# Side-chain replacements in a minibinder for adenylyl-sulfate kinase

The target is bacterial adenylyl-sulfate kinase.

Target sequence: MIRGKSRNVDQLREGEVDTSPSRPKSSNVVWEQEGISLAQREERNGHKAAVLWFTGLSGSGKSTIAKKLEQRLFADGVHTTYLDGDNLRHGLNGDLGFSSADRQENIRRASELAKLSFAHGNVTLACFISPFTADRRFARGLVPDGRFLEIYVKCDLDVVKRRDTKGFYAKAIAGEIADFTGISSPYEEPENAELVVETDIQSVDEIVEQILAALYERGILPNK

Starting binder sequence: MTKAELVIYFALEFLSDDELQEFLEKLAERLKAKKKEGGSVTDEDIFEIGKEVLKENFPDLAPQ

All structures and binding outcomes described here are computed predictions, not measurements.

## E13H and P63S

With the starting binder as the baseline, what happens when its Glu13 becomes histidine and its Pro63 becomes serine?

Result: The pair is predicted to be harmful, and the baseline stays. Glu13, in helix 1, lies against target Phe128 and Ile129 and hydrogen-bonds to the Ile129 backbone, while Pro63, in the terminal loop, only grazes target Leu96 and Gly97. The candidate cannot be placed reliably, and neither replacement can be blamed separately.

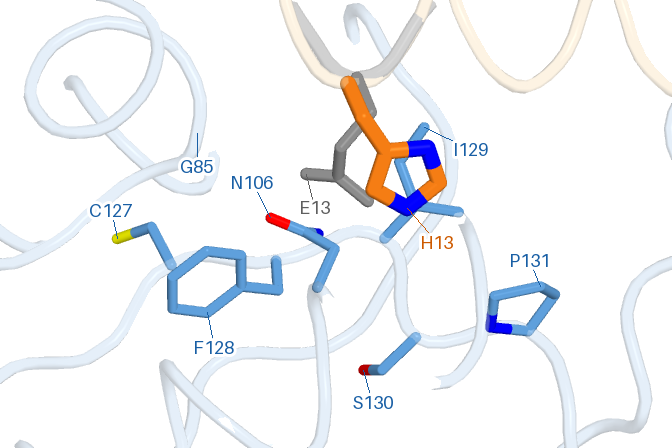
E13H overlaid on the earlier pose, with the old side chain gray, the new one orange and target residues, including Phe128 and Ile129, blue. In every panel, a dashed line is a polar contact in that particular model; some don't hold up in repeat predictions, and the text doesn't count them.

## L31F

How does an aromatic ring fare in place of binder Leu31, in helix 2?

Result: The replacement is predicted to be neutral and is not kept. Leucine touches target Phe180, whereas phenylalanine meets target Glu176 and Ile177. Binder Lys35 gains a salt bridge to Glu176, but binder Phe47 loses target Phe98, so the changes may cancel out.

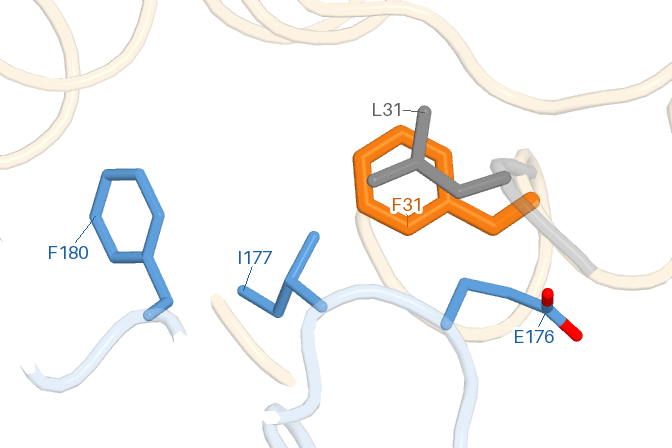
L31F beside target Glu176, Ile177 and Phe180.

## A28F and L61V

What follows from enlarging binder Ala28 to phenylalanine while shortening Leu61 to valine?

Result: This candidate is predicted to strengthen binding and becomes the baseline. From helix 2, Ala28 hardly reaches target Glu176, Ile177 and Phe180, but Phe28 rests against all three. Val61 keeps the binder loop's contact with target Arg89 and adds a hydrogen bond from its own backbone. Better surface coverage, the new bond or both could be responsible.

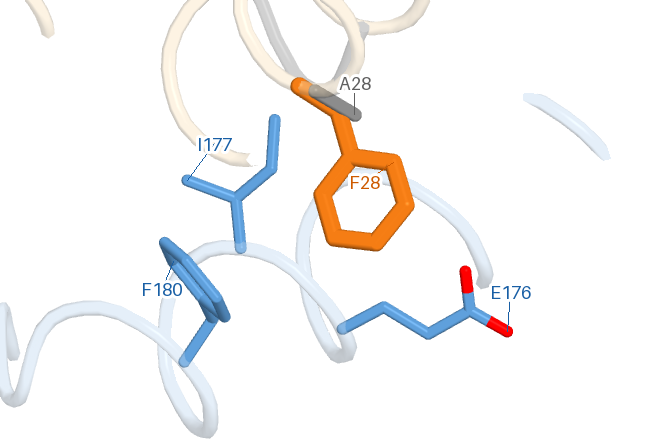
A28F with target Glu176, Ile177 and Phe180.

## L6Y

What does tyrosine do in place of binder Leu6, in helix 1?

Result: The predicted effect is strongly negative, so leucine stays. Leu6 fits against target Phe98, Ser99 and Ser100, and with tyrosine no dependable arrangement emerges. The long, rigid ring may not fit this stretch of the target.

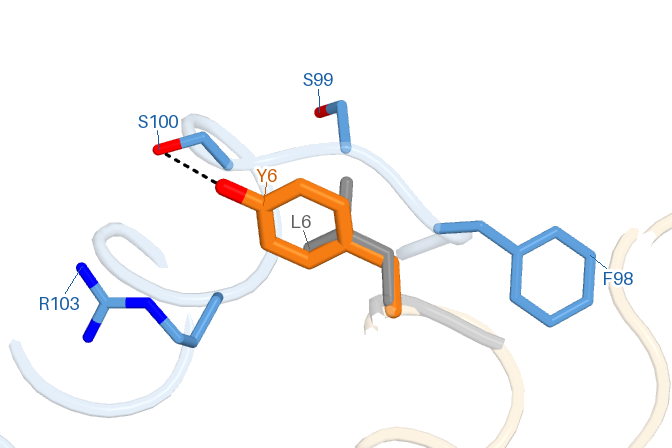
L6Y near target Phe98, Ser99, Ser100 and Arg103.

## E13N

What if binder Glu13 alone changes, this time to asparagine?

Result: The replacement is predicted to be highly deleterious and is dropped. The binder's position becomes uncertain, leaving no new contacts to read. Asparagine is shorter and uncharged, and may be unable to reproduce glutamate's hydrogen bond to the backbone of target Ile129. A need for that reach or charge would also fit the histidine candidate.

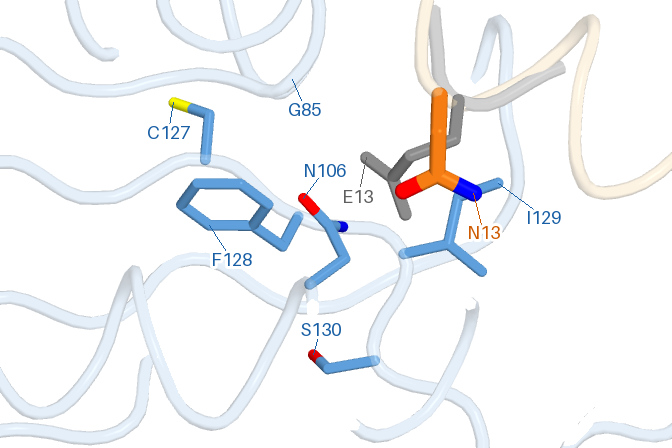
E13N overlaid on the earlier pose, near target Asn106, Phe128 and Ile129.

## F14E and F47N

How does the binder respond when Phe14 becomes glutamate and Phe47 becomes asparagine?

Result: The pair is predicted to weaken binding greatly, and both rings stay. Phe14, in helix 1, contacts target Gly85, Arg89 and Asn106, while Phe47, in helix 3, meets target Phe98. The candidate has no trustworthy placement. Polar side chains probably cannot supply the same broad packing surface, although either loss might dominate.

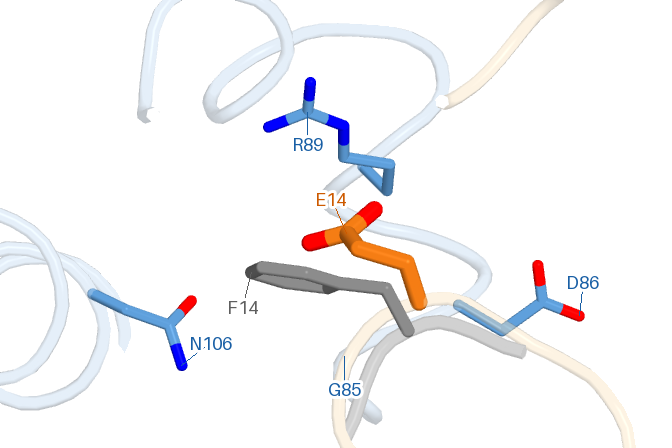
F14E overlaid on the earlier pose, among target Gly85, Asp86, Arg89 and Asn106.

## M1V and F10M

What comes of valine at binder Met1 together with methionine at Phe10?

Result: The candidate is predicted to be very harmful and is set aside. Met1, at the binder's tip, touches target Arg103, Phe132 and Pro186, and Phe10, in helix 1, sits against target Arg89, Gly97 and Phe98. The new complex is too uncertain to interpret. Valine's shorter reach or the loss of the flat ring could each matter.

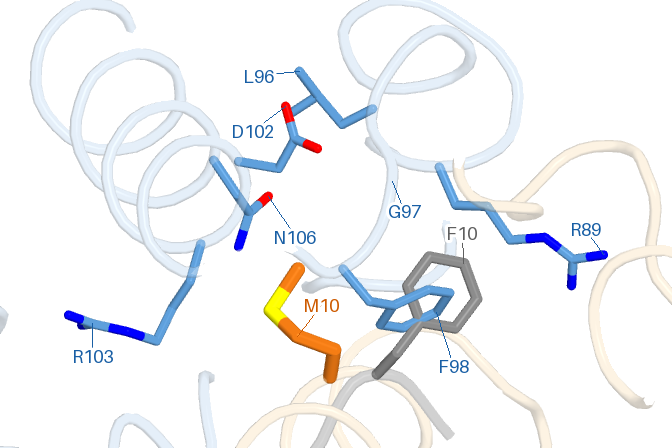
F10M with target residues including Arg89, Gly97 and Phe98.

## L6N

How does a polar amide, asparagine, compare with the binder's Leu6?

Result: It is predicted to weaken binding, and the baseline holds. Asn6 still touches target Phe98 and Ser99, and it forms hydrogen bonds to target Ser100 and Arg103. Those bonds may not repay the cost of stripping water from the amide. Taken with tyrosine, this suggests a preference for a medium-sized nonpolar side chain.

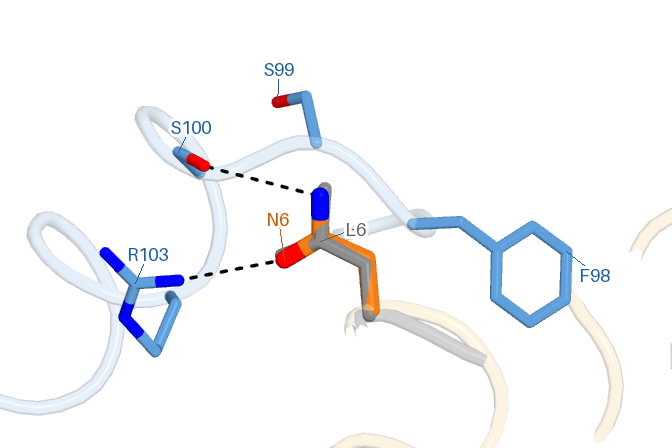
L6N beside target Phe98, Ser99, Ser100 and Arg103.

## F10L and E25L

What happens with leucine at both Phe10 and Glu25 of the binder?

Result: The predicted effect is sharply negative, and neither replacement is kept. No reliable binding geometry emerges. In the baseline, Glu25 in helix 2 has no lasting target contact, whereas Phe10 meets target Arg89, Gly97 and Phe98. That makes the lost ring the likelier cause, though this pair cannot establish it.

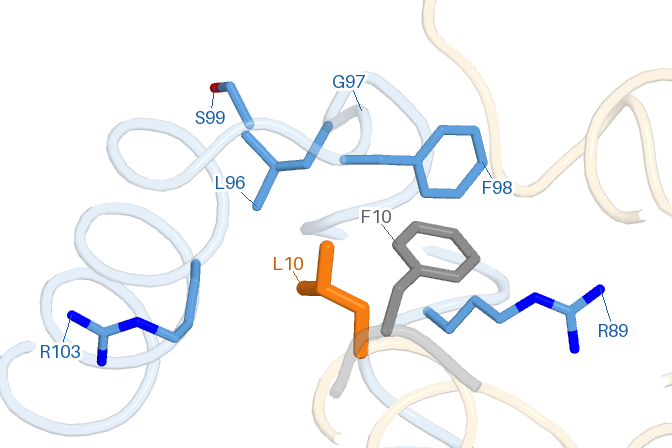
F10L near target Arg89, Leu96, Gly97 and Phe98.

## L24F

What is the effect of phenylalanine at binder Leu24, in helix 2?

Result: The replacement is predicted to be harmless but offers no clear gain, so Leu24 remains. The ring keeps leucine's contacts with target Ile173 and Ile177 and adds target Ala172. This nonpolar helix surface seems to accept the extra bulk without rewarding it.

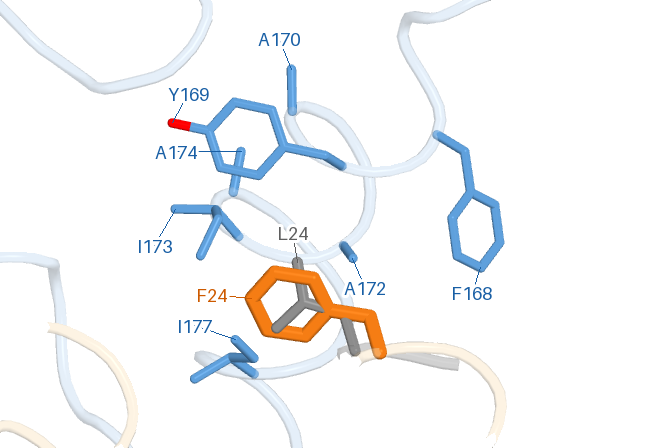
L24F alongside target Ala172, Ile173 and Ile177.

## F10V

How does the binder fare with valine at Phe10 as its only replacement?

Result: Valine is predicted to be severely deleterious and is not adopted. The binder no longer settles convincingly on the target, and here position 10 alone is responsible. A short, branched side chain probably cannot span target Arg89, Gly97 and Phe98. A need for the aromatic ring would fit the methionine and leucine candidates too.

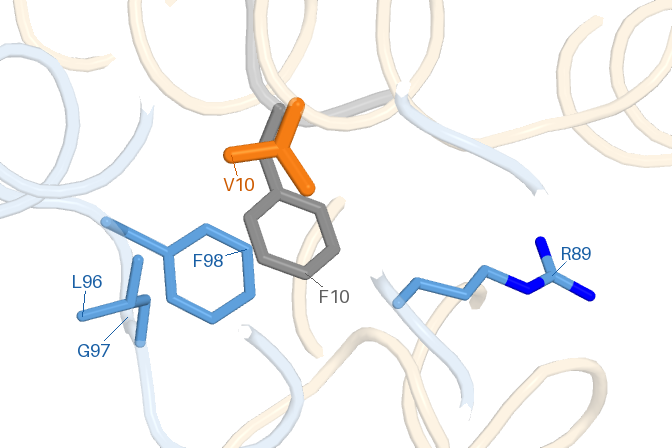
F10V with target Arg89, Leu96, Gly97 and Phe98.

## L12A

What does trimming binder Leu12, in helix 1, to alanine do?

Result: It is predicted to strengthen binding greatly, and Ala12 joins the baseline. Leu12 presses against target Ser58 and hydrogen-bonds to it through the binder backbone, while alanine only brushes target Ser58 and Ile129. Elsewhere, binder Leu24 gains contact with target Ala170, and binder Glu25 with target Ile173. Removing bulk may let helix 2 seat more closely, so a local contact can be worth giving up.

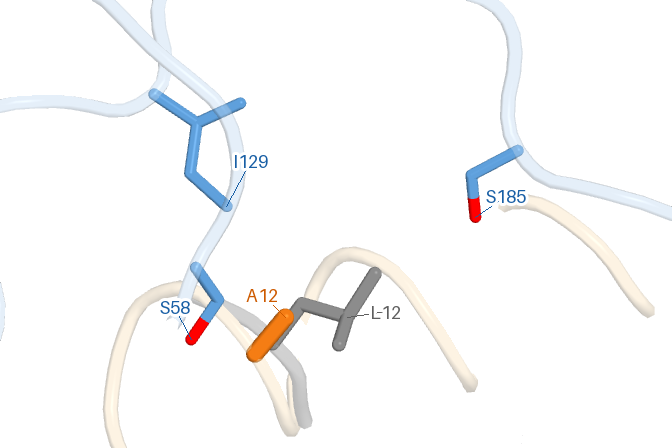
L12A near target Ser58, Ile129 and Ser185.

## L24Y and L27V

What if the binder's helix 2 carries tyrosine at Leu24 and valine at Leu27?

Result: The pair is predicted to be neutral, leaving the baseline unchanged. Tyr24 retains target Ile173, Ala174 and Ile177 but loses Ala170, and Val27 gives up leucine's contact with Ile177. These positions appear tolerant, although opposing effects could be hidden within the pair.

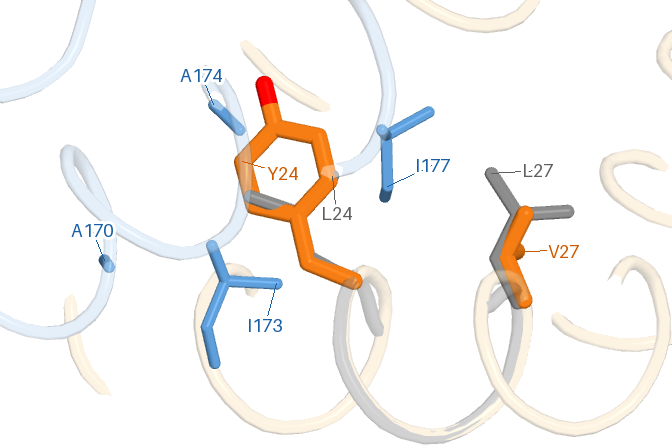
L24Y and L27V beside target Ala170, Ile173, Ala174 and Ile177.

## E5Q

How does exchanging binder Glu5, in helix 1, for uncharged glutamine play out?

Result: The replacement is predicted to be helpful and is carried forward. Gln5 keeps glutamate's contact with target Pro186, adds target Ile183 and hydrogen-bonds to the backbone of target Ser184. Unlike a charged carboxylate, an amide can donate a hydrogen bond, which may explain why it suits this loop.

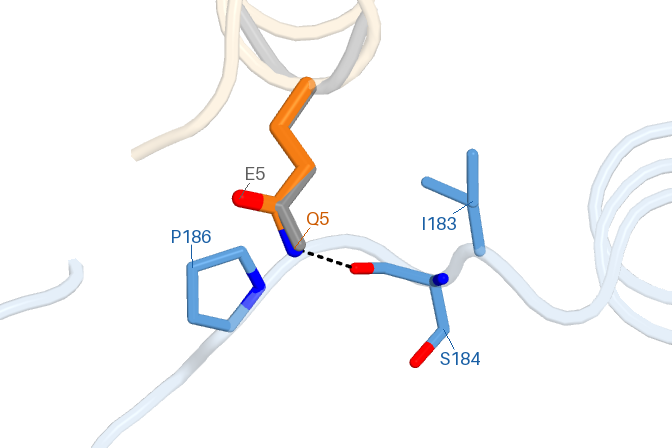
E5Q with target Ile183, Ser184 and Pro186.

## P63A

What happens when Pro63, near the binder's end, becomes alanine?

Result: The predicted effect is large and negative, so proline stays. In this baseline, Pro63 rests against target Gly97 and Phe98. Ala63 merely skims target Arg89 and Gly94, and binder Leu6 also loses Phe98. Proline's ring probably both supplies packing surface and stiffens the tail, a view compatible with the earlier serine candidate.

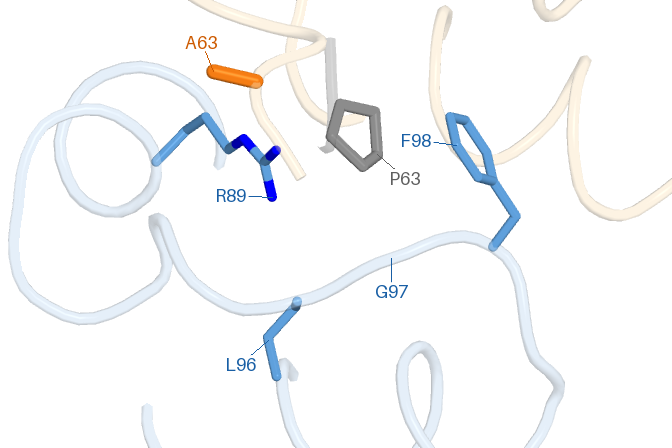
P63A near target Arg89, Leu96, Gly97 and Phe98.

## A12V and D17M

What follows from valine at binder Ala12 plus methionine at Asp17, in helix 2?

Result: The pair is predicted to be very harmful and is discarded. Val12 makes fuller contact with target Ser58 and Ile129, while position 17 trades a faint touch on target Ser63 for equally faint ones on Ser58 and Gly59. Binder Ala4, Leu24 and Glu25 lose target Ile183, Ile177 and Ile173, respectively. Bulk at position 12 may prop the binder away, as inferred for leucine, but Met17 could contribute.

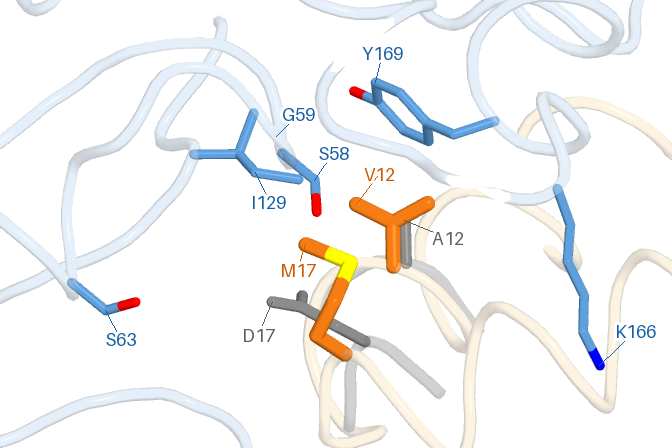
A12V and D17M among target Ser58, Gly59, Ser63 and Ile129.

## D18E and V41N

How do glutamate at binder Asp18, in helix 2, and asparagine at Val41, in a loop, perform together?

Result: They are predicted to weaken binding and are not kept. Neither acid at position 18 holds a steady target contact, and Asn41 loses valine's marginal touch on target Phe180. Binder Gln21 shifts from target Tyr169 to Lys166, binder Leu24 exchanges target Ala170 for Phe168, and binder Leu6 loses target Ser100. The contacts at the replaced positions do not readily explain the outcome.

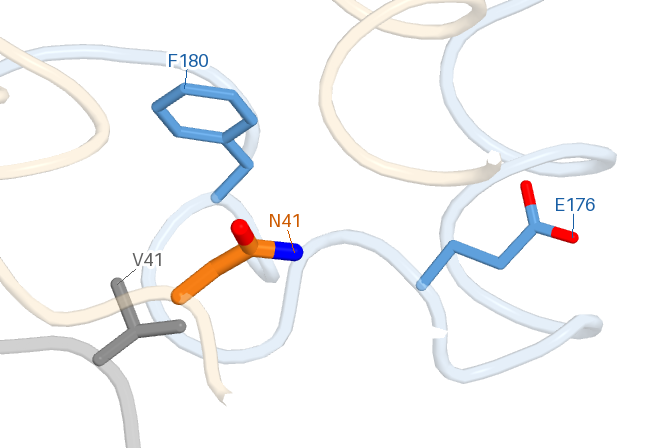
V41N with target Glu176 and Phe180.

## The final design

The best design in the series carries E5Q, L12A, A28F and L61V, and is predicted to bind far better than the starting binder.

Final sequence: MTKAQLVIYFAAEFLSDDELQEFLEKLFERLKAKKKEGGSVTDEDIFEIGKEVLKENFPDVAPQ

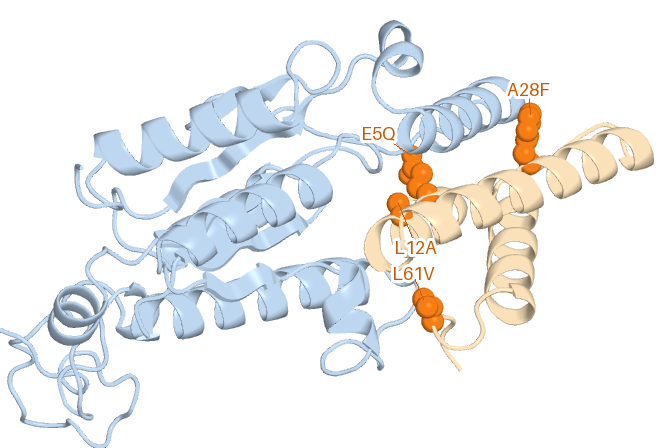
The whole final complex, with the target pale blue, the binder pale orange and the side chains that differ from the start as orange spheres.

## What this target wants from a binder

The predictions favor a closely fitted helix 1. Single replacements support leucine at binder position 6 and phenylalanine at 10, both beside target Phe98, along with glutamate at 13 to reach the backbone of target Ile129. They also favor glutamine at 5, bonding to the backbone of target Ser184, and a small alanine at 12, facing target Ser58. In the binder's tail, proline is preferred at 63, against target Gly97 and Phe98.

Along helix 2, the predictions favor nonpolar coverage of target Ile173, Ile177 and Phe180, with leucine or phenylalanine serving about equally at binder positions 24 and 31. Binder Phe28 and Val61 are supported only as a pair, as is keeping Phe14 and Phe47.

In the binder, the predictions argue against removing the ring at 10, shortening Glu13 to an amide, placing tyrosine or asparagine at 6, adding bulk at 12 and giving up Pro63. Extra contacts or hydrogen bonds do not by themselves improve predicted binding, so each is best judged by how the rest of the interface responds.